# Interface edits in an antibody Fv against a bacterial DUF1801 domain-containing protein

The target was a bacterial DUF1801 domain-containing protein.

Target sequence: MSDIKEKFSSVDDYIRSFPEDVQEILEQLRQIIKATVPEAEEVISYNMPTYKLNGQLVYFAGWKKHIALYAAGSAAKLYADELVPYLQDKGTLQFPLNQPMPFDLIRRIVLYRAQENLDTQSSKTV

Starting Fv, numbered sequentially along each chain: VH: QVQLQQSGAELVRPGTSVKISCKASGYNFRYLILGWVKQRPGHGLEWIGDIAPGIDETNYNEKFKGKATLTADTSSSTAYMQLSSLTSEDSAVYFCATFSYRRSYWGQGTTLTVSS VL: DIQMTQSSSSFSVSLGDRTTITCKASEDIDGNLAWFQQKPGNAPRLLISGASTLQTGVPSRFSGSGSGKDYTLSITSLQTEDVATYYCQQKYGGTFTFGGGTKLEIK

Folding the sequences together gives this model.
Amino acid sequence: MSDIKEKFSSVDDYIRSFPEDVQEILEQLRQIIKATVPEAEEVISYNMPTYKLNGQLVYFAGWKKHIALYAAGSAAKLYADELVPYLQDKGTLQFPLNQPMPFDLIRRIVLYRAQENLDTQSSKTV
Amino acid sequence: QVQLQQSGAELVRPGTSVKISCKASGYNFRYLILGWVKQRPGHGLEWIGDIAPGIDETNYNEKFKGKATLTADTSSSTAYMQLSSLTSEDSAVYFCATFSYRRSYWGQGTTLTVSS
Amino acid sequence: DIQMTQSSSSFSVSLGDRTTITCKASEDIDGNLAWFQQKPGNAPRLLISGASTLQTGVPSRFSGSGSGKDYTLSITSLQTEDVATYYCQQKYGGTFTFGGGTKLEIK
């Protein structure tokens, strides 16, 4: 059976599908994103927790040994030195579960992405 | 679009402190990263530091640690920079600005004159 | 901290000429470079982000290029309104340092 056959209807259901210690980490990540961008819409997209603010903001996924964050683009370039330990091919960020999560860095990335999305909104809402 | 409105020019004595304000409008203040820049006549632009009010984080150029203190008040959408122990070297125009990857909005500048 | 060097502090140029302004970073900044224009009495204006992305409303005679540590702003067919000081800025590694500036003057 493939590891990702289940389709999730909510982020709650997604997080509940993991071992309890991983659930705590995923919930902390979820709460960091929600606190940083309270206006973001939380949905499931590509069968992953997905956040939208005038377009796609960030996605995250749990894996066996790490958490993946998909927030590539200009934010990844802005903090490249600090991201080097986590950066994978094609701009995916991977955070090992056996190390402390860099929530301060993640907050800065999410905030920068929110600013970028709002910067590109100008012609549609005015 | 973001508009940044800075407080007016200051004339102060050496050894005192000053607080310069930068009021933001046109965006949700929680999502701004507000930087501060010093410009002396005949000198270029110097980055002092920045503040991200939505996550309560500040970042300073090492040269300005101990000189500048950055704060923000989200209820008034205003960022502040306090400069302490003023000397003639602090006489400059000070800008607040946002620095996203694709956009940059600047205040009009605040002229500080420290008279000896 | 990453230091940004603009080797020329000023150029004297003729109207209509092509000119280039260079900027060198102390470390590879992976194209995380912006160019600003500043005229006397005004705040800086963003011209180019990401080394080569021209901002809306900036004339097409401006262009940017470069990678790694070495970056260039080019102005073709210089106009009178292009007389200004030009600054590069890096946005790499959580800092925002500027070059020393390059002033364009009319011959």

All structures and effects on binding reported here came from computation rather than experiment.

## Round 1

VH phenylalanine 99 was changed to lysine and VL glycine 93 to serine. Phe99 had grazed target Tyr112 and Gln115, while Gly93 had shared a backbone hydrogen bond with target Leu78. The variant showed greatly improved predicted binding and became the working design.

Lys99 lightly touched target Leu78 and Gln115, and Ser93 grazed target Asp81. The Leu78 bond gave way to a backbone bond between VL Tyr92 and target Asp81, while VH Tyr27 and Ser100 lost contacts. The loops may have settled more favorably, although these contacts hardly explained so large a gain.

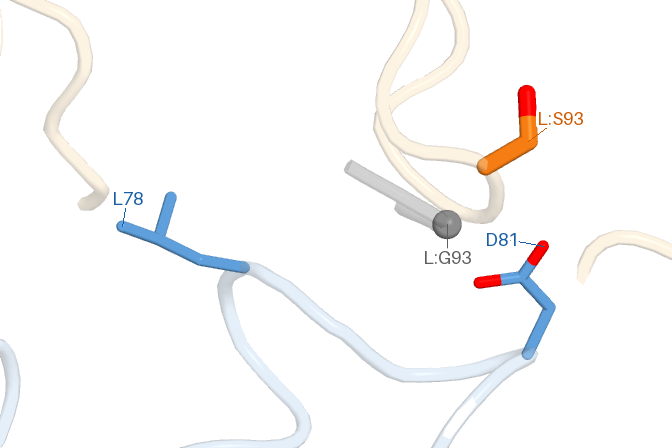
VL glycine 93 (gray) to serine (orange), with target Leu78 and Asp81 (blue). The close-ups each come from a single predicted structure, whose polar contacts are dashed; the description keeps to bonds found in a majority of the models.

## Round 2

The edits were VH glutamate 57 to aspartate and VH arginine 102 to aspartate. Glu57 had formed salt bridges with target Arg107 and Arg108 while lying near the like-charged target Asp104; Arg102 had made no stable contact. The variant behaved as an improved binder in the predictions, and both edits were kept.

Asp57 packed against target Arg108, Asp102 lay near target Glu116, and VH Tyr27 gained packing against target Gln115 and Leu118. That packing and relief of repulsion near target Asp104 may have outweighed the lost salt bridges and the new pairing of like charges.

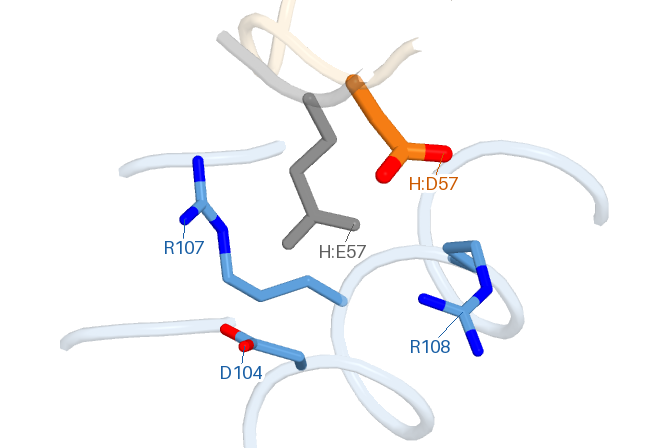
VH glutamate 57 to aspartate, with target Asp104, Arg107 and Arg108.

## Round 3

VH tyrosine 27 to leucine was paired with VH arginine 103 to lysine. Tyr27 had rested against target Gln115, Leu118 and Asp119 and hydrogen-bonded to the Gln115 backbone. Arg103 had formed a salt bridge with target Asp119. The effect on predicted binding was strongly detrimental, and the pair was discarded.

Leu27 only brushed target Asp119, Lys103 held no stable contact, and the Fv shifted, with VH Arg30 losing its bonds to the target backbone. Weakening both contacts around target Asp119 at once probably unsettled the interface.

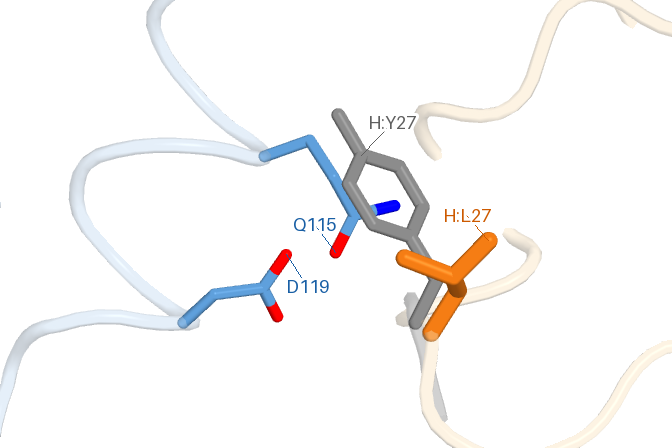
VH tyrosine 27 to leucine, with target Gln115 and Asp119.

## Round 4

VH leucine 32 was changed to isoleucine and VL serine 93 to histidine. The old residues had lightly touched target Gln115 and Asp81, respectively. The variant showed essentially unchanged predicted binding and was not adopted.

Ile32 remained marginal, whereas His93 packed against target Asp81 and hydrogen-bonded to it. VH Ile55 lost its packing against target Thr36, which may have offset the added bond.

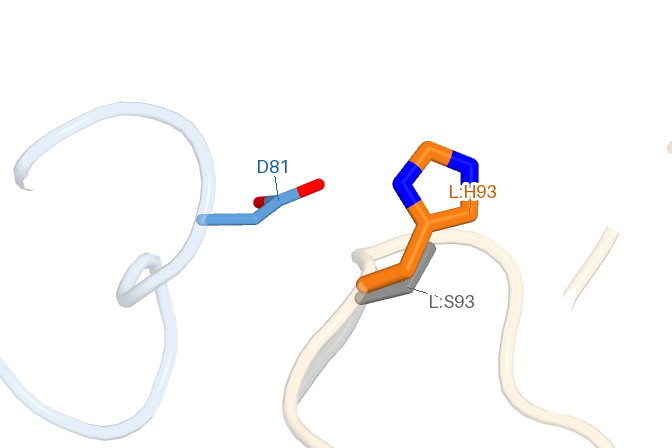
VL serine 93 to histidine, with target Asp81.

## Round 5

This round combined VL asparagine 32 to serine with VL phenylalanine 96 to alanine. Asn32 had grazed target Lys77 and Ala80, and Phe96 had packed against target Leu78. The variant was predicted to behave as a severely compromised binder and was dropped.

It could not be placed reliably on the target. Removing the aromatic cover from target Leu78 was a plausible cause, although the edits were not tested separately.

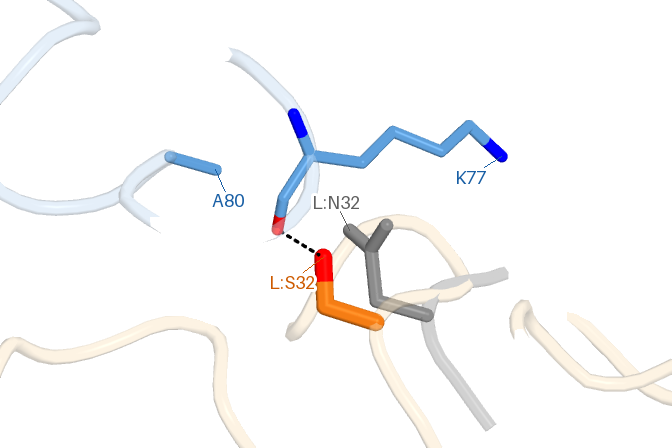
VL asparagine 32 to serine, with target Lys77 and Ala80.

## Round 6

The edits were VL tyrosine 92 to phenylalanine and VL glycine 94 to tryptophan. Tyr92 had packed against target Ala80 and Asp81, sharing a backbone bond with the latter, which Gly94 had only brushed. The effect on modelled binding was detrimental, and the working design was retained.

Phe92 preserved the tyrosine's contacts, and Trp94 added packing against target Leu78 and Tyr79. The contacts did not explain the decline; a bulky ring replacing glycine may have strained the loop.

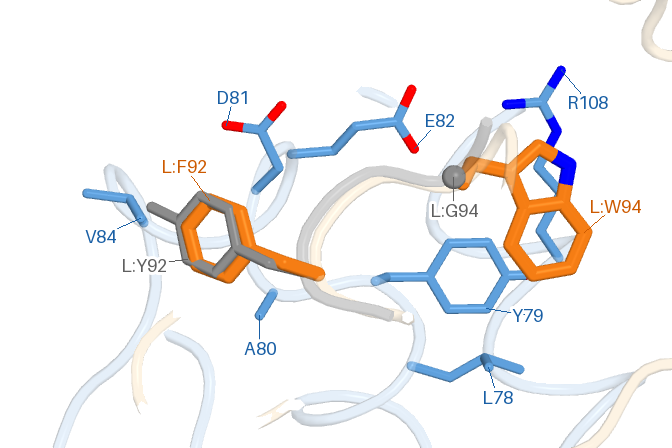
VL tyrosine 92 to phenylalanine and glycine 94 to tryptophan, with target residues including Leu78, Tyr79, Ala80 and Asp81.

## Round 7

VH leucine 32 to proline accompanied VL tyrosine 92 to isoleucine. Leu32 had grazed target Gln115, and Tyr92 had lain against target Ala80 and Asp81. The variant showed sharply reduced predicted binding and was discarded.

No dependable model of the complex emerged. Proline may have distorted the first VH binding loop, or the branched isoleucine may have substituted poorly for a flat ring.

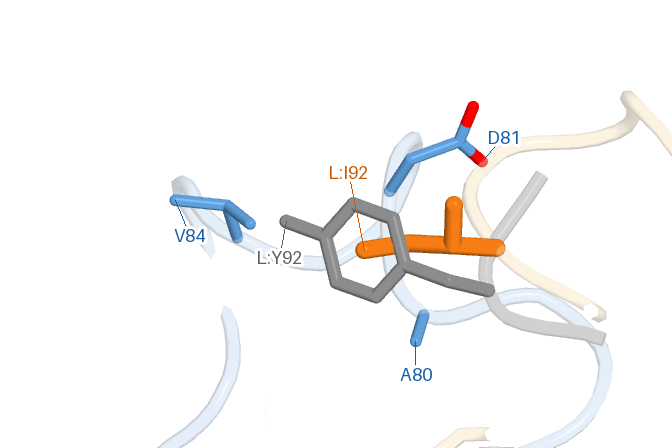
VL tyrosine 92 to isoleucine, with target Ala80, Asp81 and Val84.

## Round 8

VH tyrosine 27 was changed to leucine and VH tyrosine 31 to glycine. Tyr27 had covered target Gln115, Leu118 and Asp119. Tyr31 had packed among target Val37, Glu39, Ala114 and Leu118, hydrogen-bonding to Glu39. The variant behaved as a much poorer binder in the computation and was set aside.

Its position on the target was uncertain. Glycine could supply neither the packing nor the hydroxyl of Tyr31, a likely cost that could not be separated from the effect of Leu27.

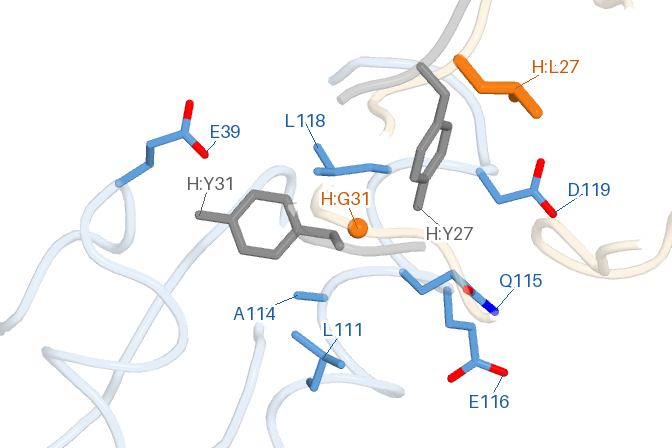
VH tyrosine 31 to glycine and tyrosine 27 to leucine, with target residues including Glu39, Gln115, Leu118 and Asp119.

## Round 9

VH tyrosine 31 to isoleucine was combined with VH isoleucine 55 to tryptophan. Tyr31 had bridged the target's Glu39 loop and Leu118 helix, while Ile55 had nestled against target Thr36, Arg107, Arg108 and Leu111. The predicted effect on binding was strongly detrimental, and neither edit was kept.

The modelling gave no trustworthy arrangement. Ile31 lacked the ring and hydroxyl, and Trp55 may have been too large for its site.

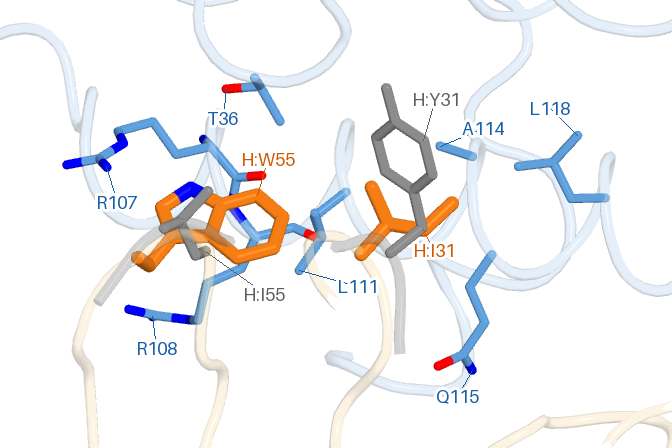
VH tyrosine 31 to isoleucine and isoleucine 55 to tryptophan, with target residues including Thr36, Arg108, Leu111 and Leu118.

## Round 10

The edits were VH tyrosine 105 to histidine and VL glycine 94 to arginine. Tyr105 had packed against and hydrogen-bonded to target Asp119; Gly94 had grazed target Asp81. The variant showed improved predicted binding and became the working design.

The smaller His105 kept the hydrogen bond, and Arg94 packed against target Arg108 despite their like charges. VH Arg103 lost its salt bridge to target Asp119. The added packing may have helped, but the charge changes did not account for the gain, and neither edit could be credited alone.

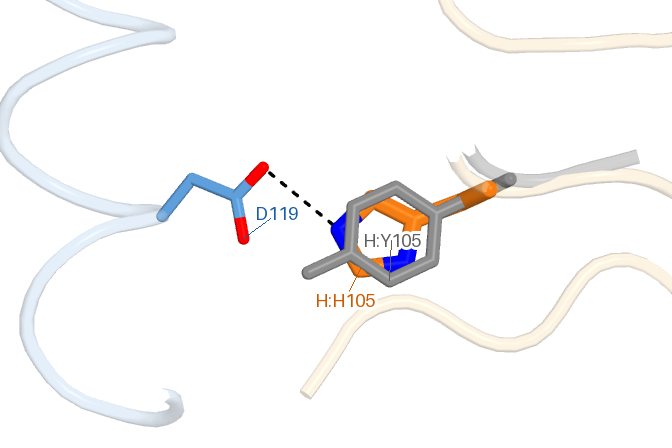
VH tyrosine 105 to histidine, with target Asp119.

## Round 11

VH isoleucine 55 was changed to leucine and VL tyrosine 92 to phenylalanine. Ile55 had contacted target Thr36, Arg107, Arg108 and Leu111, and Tyr92 had engaged target Ala80 and Asp81. The variant was predicted to bind about as well as the working design, which stayed in place.

Leu55 kept all those partners except Thr36, and Phe92 retained the packing and backbone bond, although VH Arg30 and Asp57 lost contacts. Both edits apparently preserved the essential chemistry, suggesting that the Tyr92 hydroxyl was dispensable.

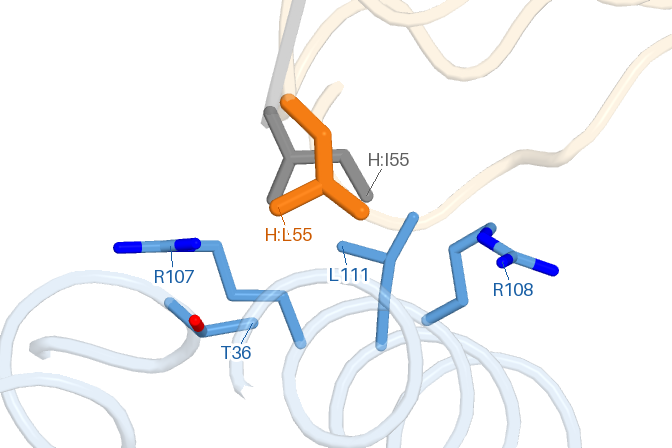
VH isoleucine 55 to leucine, with target Thr36, Arg107, Arg108 and Leu111.

## Round 12

VH tyrosine 27 to arginine was paired with VL lysine 91 to leucine. Tyr27 had rested on target Gln115, Leu118 and Asp119, while Lys91 had brushed target Lys77 and Leu78. The effect on computed binding was roughly neutral, and the edits were not carried forward.

Leu91 stayed peripheral and Arg27 made no lasting contact. However, VH Asn28 and Leu32 gained packing against target Leu118 and Gln115, respectively, so neighbors may have compensated for the missing ring.

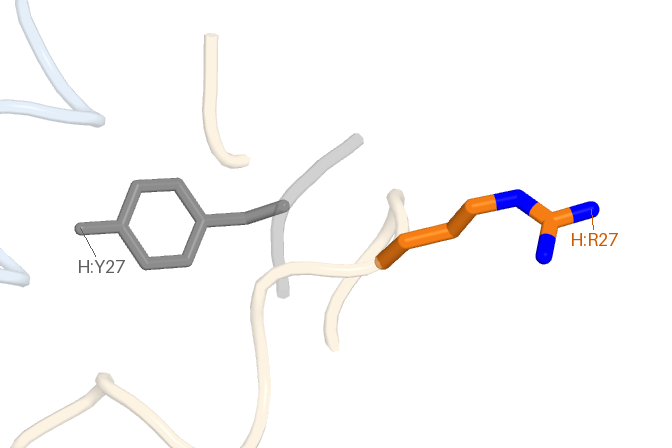
VH tyrosine 27 to arginine, with no target residue near enough to be drawn.

## Round 13

This round combined VH tyrosine 27 to leucine with VH tyrosine 101 to arginine. Tyr27 had lain along the target's Gln115 helix. Tyr101 had packed against target Ser74, Lys77 and Leu78, its backbone bonding to target Tyr112. The variant showed greatly reduced predicted binding and was discarded.

Leu27 had no stable partner. Arg101 lay near the like-charged target Arg113 and made a backbone bond to target Asp119, while VH Ser100 lost its bond to target Tyr112. Lost aromatic packing and charge repulsion probably both contributed.

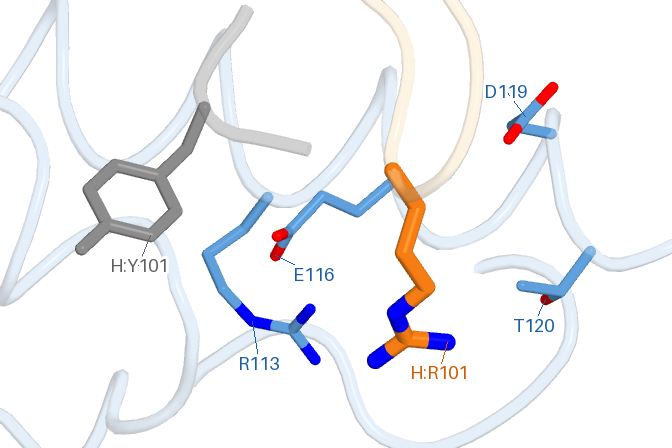
VH tyrosine 101 to arginine, with target Arg113, Glu116, Asp119 and Thr120.

## Round 14

VH alanine 52 was changed to valine and VH histidine 105 to asparagine. Ala52 had grazed target Leu111, and His105 had hydrogen-bonded to target Asp119. The variant behaved as a compromised binder in the predictions and was not kept.

Val52 packed against target Leu111, but nearby VH Ile55 and Asp57 lost packing against target Thr36 and Arg108, respectively. Asn105 no longer made the hydrogen bond. Crowding by valine, the shorter reach of asparagine, or both may have been responsible.

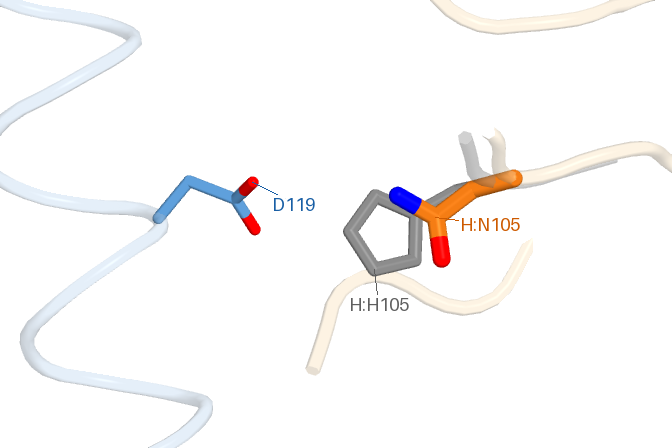
VH histidine 105 to asparagine, with target Asp119.

## Final design

The working design from round 10 was the best overall, with far better predicted binding than the start. It carried VH Asp57, Lys99, Asp102 and His105 together with VL Ser93 and Arg94.

Final sequence: VH: QVQLQQSGAELVRPGTSVKISCKASGYNFRYLILGWVKQRPGHGLEWIGDIAPGIDDTNYNEKFKGKATLTADTSSSTAYMQLSSLTSEDSAVYFCATKSYDRSHWGQGTTLTVSS VL: DIQMTQSSSSFSVSLGDRTTITCKASEDIDGNLAWFQQKPGNAPRLLISGASTLQTGVPSRFSGSGSGKDYTLSITSLQTEDVATYYCQQKYSRTFTFGGGTKLEIK

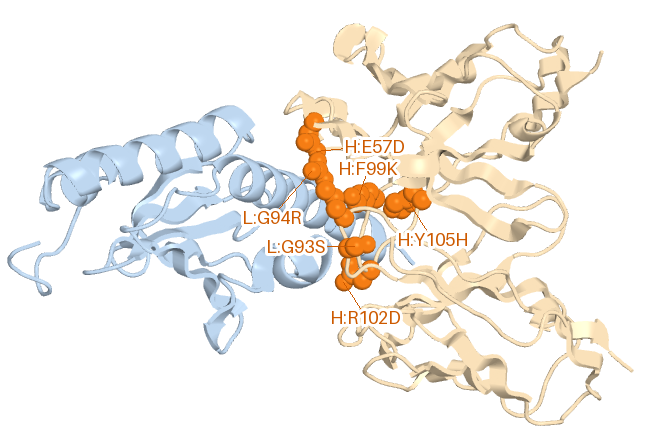
The final complex, with the target in pale blue, the Fv in pale orange and side chains that differ from the start as orange spheres.

## What the predictions favored

Because edits came in pairs, preferences at single positions remained inferences. The predictions favored aromatic side chains against the target's helices: VH Tyr31 between target Glu39 and Leu118, VH Tyr101 and VL Phe96 on target Leu78, and tyrosine or phenylalanine at VL 92 beside target Ala80 and Asp81. They also favored isoleucine or leucine at VH 55 against target Leu111, and a side chain at VH 105 able to hydrogen-bond to target Asp119. Charge matching alone was a poor guide, since improved designs lost salt bridges and tolerated like charges.

The changes to avoid were those removing the rings at VH 31, VH 101, VL 92 or VL 96. Leucine at VH 27 appeared only in much poorer variants, although arginine there was tolerated. Proline at VH 32, valine at VH 52, lysine at VH 103, asparagine at VH 105 and tryptophan at VH 55 or VL 94 also accompanied weaker predicted binding.